The target is a bacterial 5-oxopent-3-ene-1,2,5-tricarboxylate decarboxylase.

Target sequence: MRTCRFRHRGQERHGAVEGAEVRPLTAAPWAGGLPEGRGIPLAEVTLLAPVEPSKIVCVGRNYRAHARELGNEVPAQPLLFLKPPSAVIGPQEAIRCPEQSSEVHHEAELGVVLARPLSRATAAEARGAVFGYTCLNDVTARDIQREEKQFTRAKGFDTFCPVGPFVETALDPLDLPVVCRVNGAERQRGSTRDMTFDPFALLAFISQVMTLLPGDLVATGTPEGVGPIRRGDWVEVDIAGIGVLRNPVV

Starting minibinder sequence: MSEKELKKLVQVLMSAAKMPDEMVDGTFELGRYRAKEEVKKMKEEGASEEELEEIYEKLVEKYVKELAEFFHKKGKKYFEERKSGEKNQ

The two are predicted to dock like this:
């Protein structure tokens, strides 16, 4: 099943995507949303961020090659940080370069969307709590990240969490290509098979720290090849089976 | 062109390409940024402040129009790709 959030004729709703159409849902699919009305052509809607999370839990250094390119080692346990929900933007919304940073980077990531509350869980229980998967860009002020031990500012600017375009439920997250392009040129290419901690291990670990809620996001880490984006760029995160998340930079 | 007329043009171009409403403001933010950079260079070359203010408004209009057309083209290409199903694999 493929889901989205969309705006049509001034209304914002969740939808189930069926071919070239979206069928409105009465609520989020993880909140008992049911199909309502007729399909609307996708060409007639504006796609939004497909989730409205209460939190976004992110994992650093989950790909060995990425850790090495930043001069780091892969940690023995998942390295966690948060992005605030206020950072979330959807397809085609602008990533804004803040005046406080001169070095903004892309980080293409597989995002995991929760269907159910998850607390103090095993990896097997975590697998059963997944709703689906989406593209995510863990936008980072790299200069600030090097200077500060806490990642709140480097990761937390408004617009620093592009998400979408869809949430896909019918994917195996254990071997997916993860690609970033800037202005059509490939900058990152990796595979989720190369994660140190797979998505279910991450969810289990995170659930020992905090309760994950329906609609929450987990950003599972980025492969090697992170690098700058600049005002006027067009950034894409491409994960086969989900779609292409595209955002201009301003 | 008045600022209201320019904003309407940008709104029409963004809507026609199914770009989010927020991209109207994004287009102006980037256009003003580019205009400010060009004015800064002209000031370093000795232009008067009166000249710079007048030229700034013209540069904003120029860059906002160029960017609106650019984002319209990109937004339309993105929709055409989704309609054909290319990139979904």
């Amino acid at each position: 099943m493929r889901t989205c959030r969309f705006r049509h004729r001034g209304q914002e709703r969740h939808g189930a995507v069926e071919g070239a159409e979206v069928r409105p849902l009465t609520a989020a699919p993880w909140a008992g949303g049911l199909p309502e009305g007729r399909g609307i052509p996708l060409a007639e809607v504006t796609l939004l961020a497909p989730v409205e999370p209460s939190k976004i839990v992110c994992v650093g250094r989950n790909y060995r090659a990425h850790a090495r390119e930043l001069g780091n080692e892969v940690p023995a346990q998942p390295l966690l940080f948060l992005k605030p929900p206020s950072a979330v933007i959807g397809p085609q919304e602008a990533i804004r370069c803040p005046e406080q940073s001169s070095e903004v980077h892309h980080e293409a990531e597989l995002g995991v969307v929760l269907a159910r509350p998850l607390s103090r869980a095993t990896a097997a229980e975590a697998r059963g709590a997944v709703f689906g998967y989406t593209c995510l860009n863990d936008v980072t002020a790299r200069d600030i990240q090097r200077e500060e031990k806490q990642f709140t500012r480097a990761k937390g600017f408004d617009t620093f969490c592009p998400v979408g375009p869809f949430v896909e439920t019918a994917l195996d997250p254990l071997d997916l290509p993860v690609v970033c392009r800037v202005n059509g040129a490939e900058r990152q290419r990796g595979s989720t098979r190369d994660m140190t901690f797979d998505p279910f291990a991450l969810l289990a670990f995170i659930s020992q720290v905090m309760t994950l809620l329906p609609g929450d996001l987990v950003a599972t880490g980025t492969p090697e090849g992170v690098g700058p984006i600049r005002r006027g760029d067009w950034v894409e995160v491409d994960i086969a089976g989900i779609g292409v998340l595209r955002n201009p930079v301003v | 062109m008045s600022e209201k007329e320019l904003k309407k043009l940008v709104q029409v171009l963004m809507s026609a390409a199914k770009m989010p409403d927020e991209m109207v403001d994004g287009t102006f933010e980037l256009g003003r940024y580019r205009a400010k950079e060009e004015v800064k260079k002209m000031k370093e070359e000795g232009a008067s402040e009166e000249e710079l203010e007048e030229i700034y408004e013209k540069l904003v209009e120029k860059y906002v129009k160029e960017l609106a057309e650019f984002f319209h083209k990109k937004g339309k290409k993105y929709f055409e790709e989704r309609k054909s199903g290319e990139k979904n694999q």

All structures and binding changes described here are computed predictions, not measurements.

## Trial 1: L30F

The starting design is the first template, the running best against which a variant is judged. Its Leu30, in helix 2, rests against target Arg231 and Val250. How would affinity compare with L30F as the only change?

Prediction: Lower affinity than the template. The variant has no reliable bound pose, so its contacts are unknown. A rigid aromatic ring may be too large for the space leucine fills.

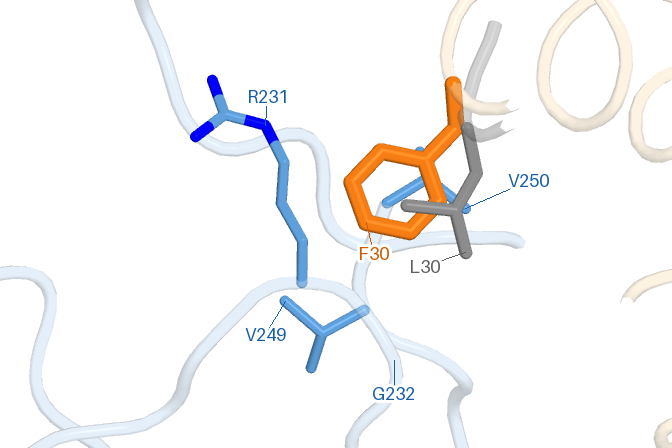
L30F overlaid on the template's pose, with the old side chain gray, the new one orange, and target Arg231, Gly232, Val249 and Val250 blue. Here and below, any dashes link polar atoms that lie close in one sampled model; only those that persist from model to model count as bonds in the text.

## Trial 2: M23V/K74I

Binder Met23, in helix 2, touches target Ala94 and Pro248, while Lys74, in helix 3, lies against target Trp234. Does M23V/K74I give a stronger binder, a weaker binder or no change?

Prediction: A weaker binder, which cannot be placed on the target with confidence. Both mutations swap long, flexible side chains for shorter, branched ones that may not reach as well. Either could be responsible.

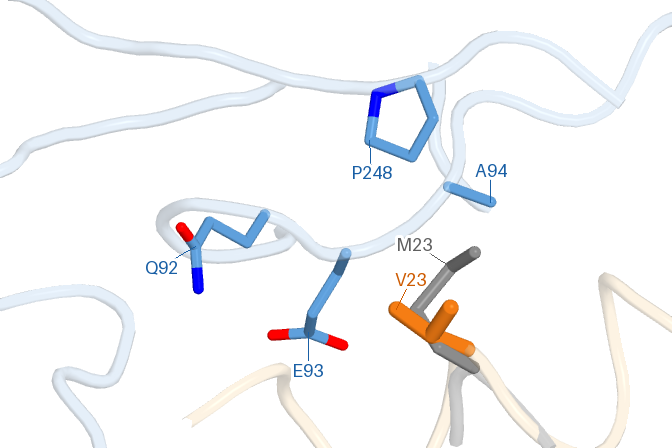
M23V overlaid on the template's pose, beside target Gln92, Glu93, Ala94 and Pro248.

## Trial 3: E29W/G75L

Binder Glu29, in helix 2, grazes target Arg96 and Val250, and Gly75, in helix 3, just reaches target Gln92. Should we expect E29W/G75L to leave binding intact or change it?

Prediction: A change for the worse. No dependable pose emerges. The added bulk may crowd the interface, or the binder may miss a negative charge near target Arg96.

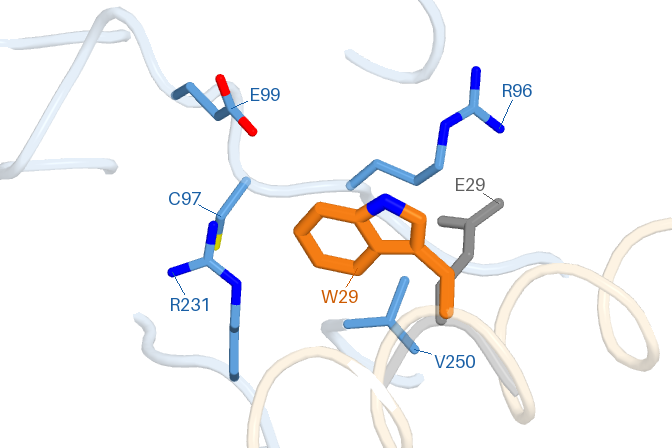
E29W overlaid on the template's pose, near target Arg96, Arg231 and Val250.

## Trial 4: F79N/K87L

Binder Phe79, in helix 3, sits against target Ala43, while Lys87, in the C-terminal loop, has no stable partner. Imagine the binder with F79N/K87L. How would its affinity compare?

Prediction: Higher affinity, and this variant becomes the template. Asn79 only brushes target Ala43 and Gln92, but Leu87 lies against target Val244 and forms a backbone-to-backbone hydrogen bond with it. Binder Lys18 gains contact with target Val45 and a backbone hydrogen bond to Thr46, and binder Asn88 hydrogen-bonds to target Arg2. Anchoring the tail may explain the gain, though neither mutation is tested alone.

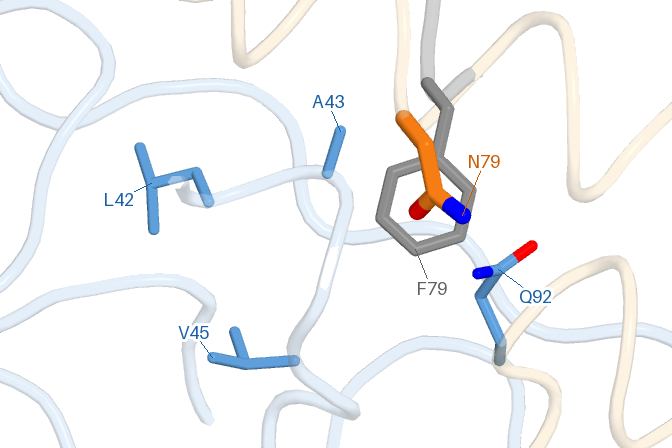
F79N with target Leu42, Ala43, Val45 and Gln92.

## Trial 5: L87R

Binder Leu87 now meets target Val244 through both packing and a backbone hydrogen bond. Where does L87R belong: stronger binder, weaker binder or no change?

Prediction: No appreciable change, so Leu87 stays. Arg87 still touches Val244 and adds a salt bridge to target Asp238, but the backbone bond disappears, as do binder Asn88's contacts with target Arg2. The gains and losses plausibly cancel.

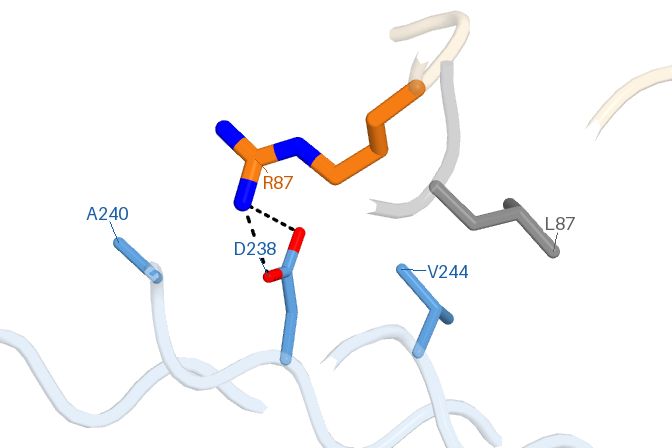
L87R with target Asp238, Ala240 and Val244.

## Trial 6: M23F

Binder Met23 nestles against target Ala94 and Pro248. Would M23F, which keeps the position hydrophobic, preserve binding or alter it?

Prediction: It alters binding, much for the worse, and leaves no trustworthy pose. Hydrophobicity alone seems insufficient here. Methionine's slim, unbranched chain can probably bend into a space that a ring cannot.

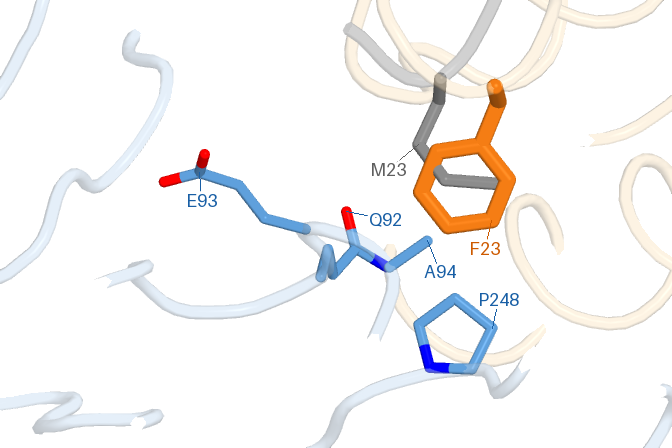
M23F with target Gln92, Glu93, Ala94 and Pro248.

## Trial 7: K18I/A47L

Binder Lys18, in the loop before helix 2, touches target Glu44 and Val45 and makes a backbone hydrogen bond to Thr46. Binder Ala47, in another loop, has no lasting target contact. How would a K18I/A47L version compare in affinity?

Prediction: Far lower affinity than the template, with no well-defined binding position. Branched, hydrophobic isoleucine may disturb the loop's fit against the target, although an effect of A47L cannot be excluded.

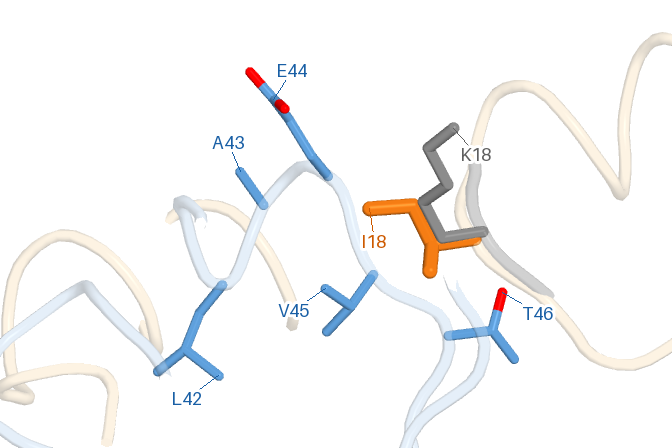
K18I overlaid on the template's pose, beside target Glu44, Val45 and Thr46.

## Trial 8: K18F

The template still has Lys18 lying along target Glu44, Val45 and Thr46. Is K18F, on its own, a stronger binder, a weaker binder or no different?

Prediction: A much weaker binder. It adopts a different pose, in which Phe18 merely skims target Trp234. A bulky hydrophobic group seems incompatible with the loop's original seat, where the backbone bonds to Thr46.

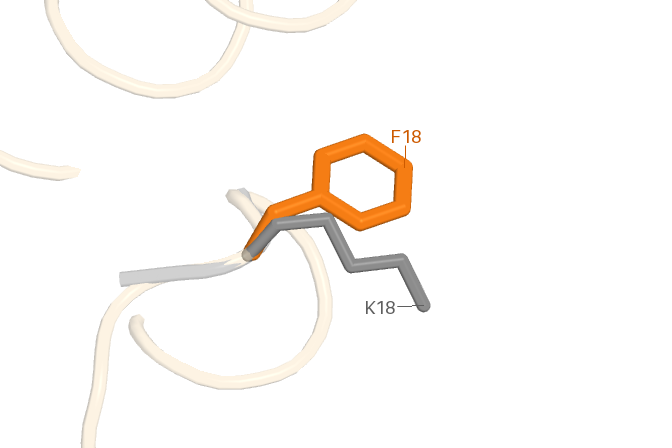
K18F with the template overlaid on the variant's pose and no target residues drawn.

## Trial 9: R82Y

Binder Arg82, in helix 3, leans on target Leu47. Should we expect R82Y to leave binding as it is or shift it?

Prediction: Binding stays about as it is, and the template keeps Arg82. Tyr82 touches target Leu47 and Phe166, while binder Asn88 loses its packing against target Arg2. This hydrophobic patch appears to accept either an aromatic ring or arginine's long side chain.

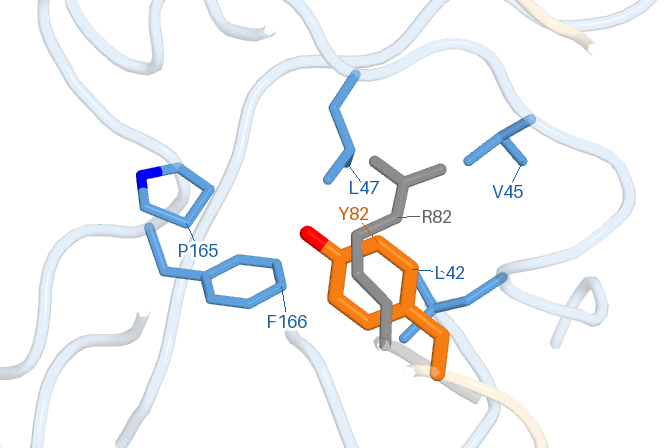
R82Y with target Leu42, Val45, Leu47, Pro165 and Phe166.

## Trial 10: F70E

Binder Phe70, in helix 3, lies against target Trp234. Picture a variant that differs only by F70E. How would its affinity compare?

Prediction: Far higher affinity, making this the new template. Glu70 hydrogen-bonds to Trp234, binder Met23 gains contact with target Glu93, and binder Asn88 loses a hydrogen bond to target Arg2. Tryptophan's ring NH is a hydrogen-bond donor, so a carboxylate may suit this spot better than a second ring. Removing the phenyl group may also let the binder settle more snugly.

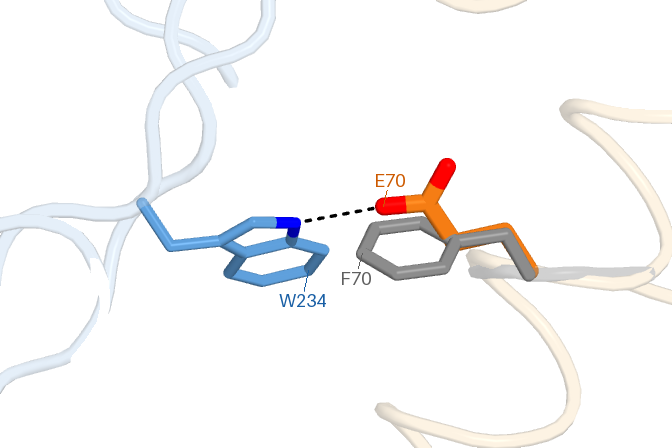
F70E with target Trp234.

## Trial 11: E29Q/N88H

Binder Glu29 lightly contacts target Arg96 and Val250. In the tail, Asn88 rests on target Arg2 and makes a backbone hydrogen bond to it. How would you sort E29Q/N88H: stronger, weaker or unchanged?

Prediction: Essentially unchanged, and neither mutation is kept. Gln29 makes the same light contacts, while His88 has no steady partner. This suggests that neither the charge at position 29 nor the tail's hold on Arg2 is essential.

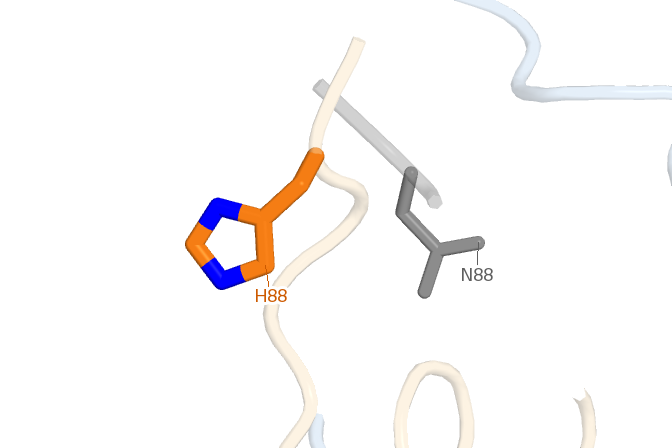
N88H with the template overlaid on the variant's pose and no target residues drawn.

## Trial 12: E22S/K83A

Binder Glu22, in helix 2, sits near another negative charge, target Glu93. Binder Lys83, in helix 3, grazes target Ala20 and Ala43. Will E22S/K83A leave binding intact or change it?

Prediction: A change for the better, and both mutations enter the template. Ser22 hydrogen-bonds to Glu93, and Ala83 fits against Ala43. Binder Asn79 gains a hydrogen bond to target Gln92, and binder Arg82 gains one to the backbone of target Val45. Relief of charge repulsion and closer packing could both help, but their shares cannot be separated.

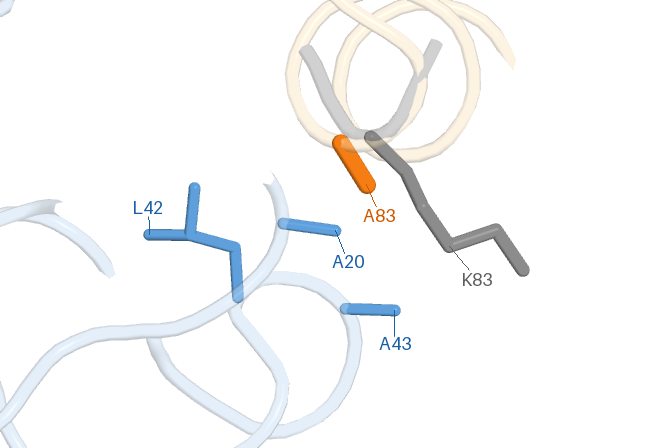
K83A with target Ala20, Leu42 and Ala43.

## Trial 13: M23Q/N79D

Binder Met23 contacts target Glu93, Ala94 and Pro248, and binder Asn79 hydrogen-bonds to target Gln92. What happens to affinity with M23Q/N79D?

Prediction: It falls far below the template's. Gln23 makes only glancing contacts around methionine's site, and Asp79 loses the Gln92 bond, brushing target Leu42, Ala43 and Val45 instead. Both replacements are close in size to the originals, so the likely problem is polarity at position 23, charge at position 79, or both.

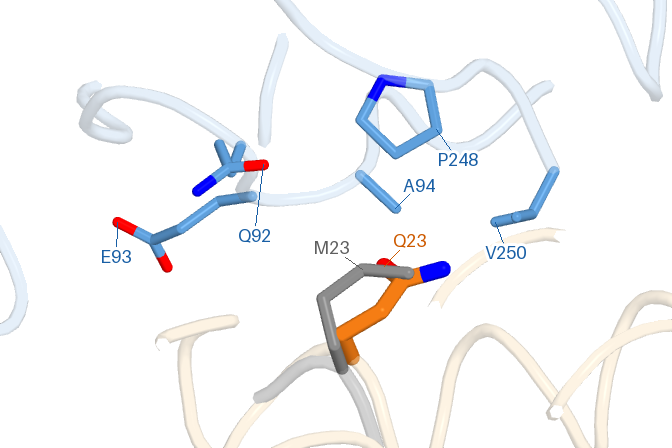
M23Q with target Gln92, Glu93, Ala94, Pro248 and Val250.

## Trial 14: L30N/N88Q

Binder Leu30 sits against target Arg231 and Val250, while Asn88 now only skims target residues including Arg2 and Phe166. Does L30N/N88Q count as a stronger binder, a weaker binder or no change?

Prediction: A much weaker binder. Asn30 keeps the Val250 contact but loses Arg231, and Gln88 remains loosely engaged. Lost hydrophobic packing at position 30 is the likelier cause, though the pairing leaves this unproven.

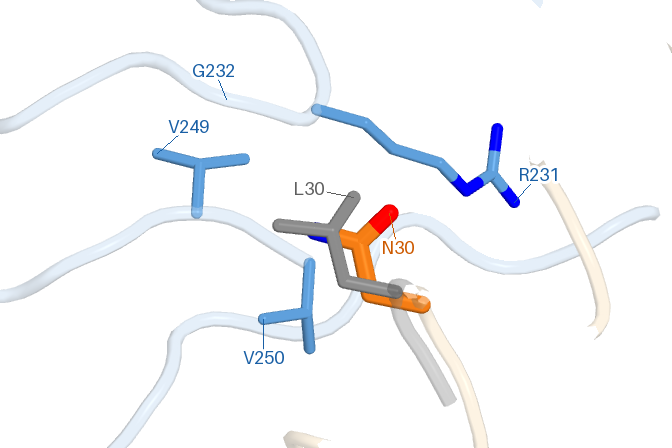
L30N with target Arg231, Gly232, Val249 and Val250.

## Trial 15: L30F/F71P

Binder Leu30 touches target Arg231 and Val250, and Phe71, in helix 3, touches target Trp234 and Pro248. Should L30F/F71P leave binding alone or change it?

Prediction: A large change for the worse, with no reliable pose. L30F was already unfavorable in the starting design. Proline removes an aromatic ring and lacks the backbone NH that a helix uses, so it may add to the damage.

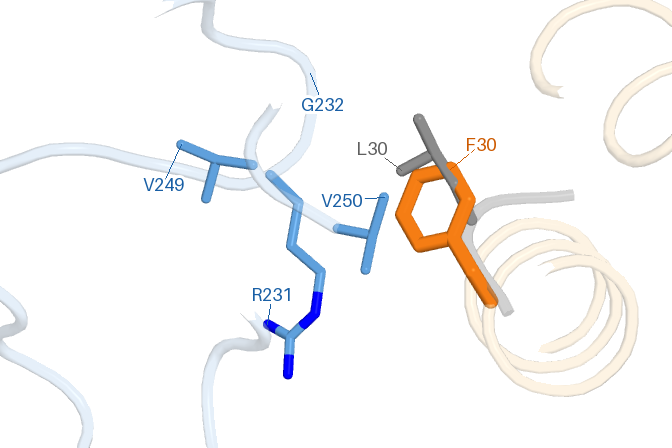
L30F overlaid on the template's pose, beside target Arg231, Gly232, Val249 and Val250.

## Trial 16: K18A

Binder Lys18 retains its contacts with target Glu44 and Val45 and its backbone hydrogen bond to Thr46. Imagine trimming it with K18A. How would affinity compare?

Prediction: Comparable affinity, and Lys18 stays. Ala18 gives up the packing but keeps the bond to Thr46. Taken with the isoleucine and phenylalanine variants, this suggests that backbone placement matters more than charge here, and that bulky hydrophobic side chains upset it.

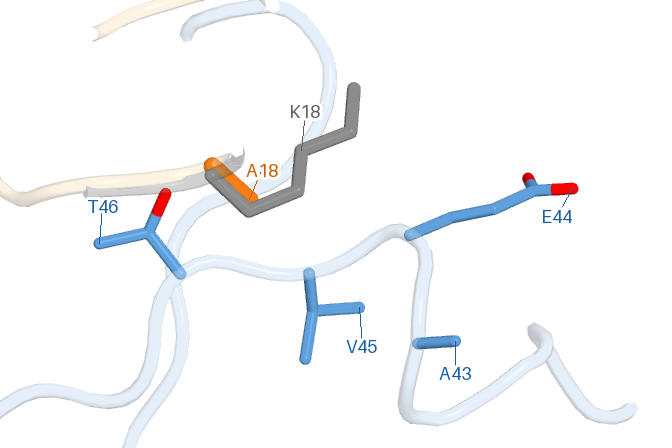
K18A with target Ala43, Glu44, Val45 and Thr46.

## Trial 17: L30V/N88K

Binder Leu30 rests on target Arg231 and Val250, and Asn88 hovers near target Arg2 and Phe166. Which bin fits L30V/N88K: stronger, weaker or no change?

Prediction: Much weaker, so the template stands. Val30 keeps both partners, but Lys88 lies near the like-charged target Arg181. Binder Lys18 loses its hold on target Val45 and Thr46, and binder Asp21 its salt bridge to target Arg7. New contacts from binder Met23, Gly75 and Ala83 to target Val250, Gln92 and Leu42, respectively, apparently fail to compensate. Charge repulsion, valine's shorter reach or both may shift the binder.

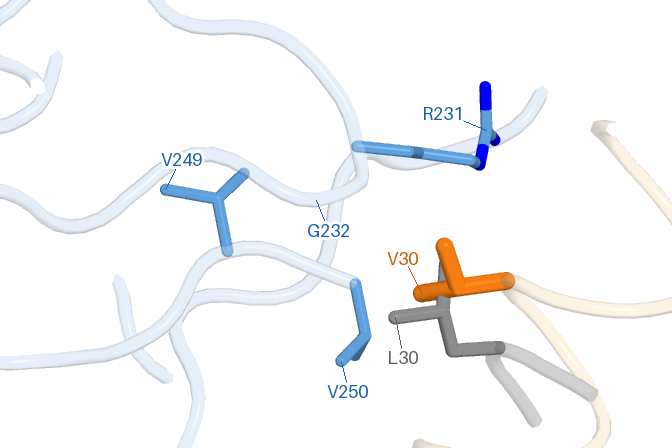
L30V with target Arg231, Gly232, Val249 and Val250.

## What this target wants from a binder

The best design in the series comes from trial 12. It carries E22S/F70E/F79N/K83A/K87L and is predicted to bind far better than the start, with a confidently modelled interface.

Final sequence: MSEKELKKLVQVLMSAAKMPDSMVDGTFELGRYRAKEEVKKMKEEGASEEELEEIYEKLVEKYVKELAEEFHKKGKKYNEERASGELNQ

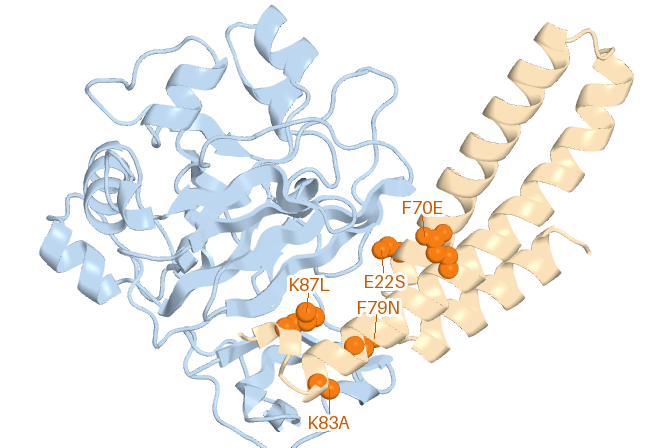
The final complex, with the target pale blue, the binder pale orange and the side chains that differ from the start as orange spheres.

The predictions favor a closely fitted hydrophobic center: binder Met23 against target Ala94 and Pro248, Leu30 against target Arg231 and Val250, and Phe71 against target Trp234 and Pro248. Binder Tyr33 and Tyr78, never varied, add packing on target Arg231 and Arg246, respectively.

Around this center, they favor compatible polar groups. Glutamate at binder position 70 gives the clearest predicted gain, although its hydrogen bond to target Trp234 is not a steady feature of the final model. Binder Ser22 and Asn79 hydrogen-bond to target Glu93 and Gln92, while binder Ala83 and Leu87 fit against target Ala43 and Val244. These four arrived in pairs, so their individual value is uncertain. The binder has some latitude at position 18 (lysine or alanine), 82 (arginine or tyrosine) and 87 (leucine or arginine).

The predictions disfavor phenylalanine at binder positions 18, 23 and 30. Paired mutations also caution, less directly, against shorter or polar residues at 23 and 30, proline in helix 3, and like charges near target Glu93 or Arg181.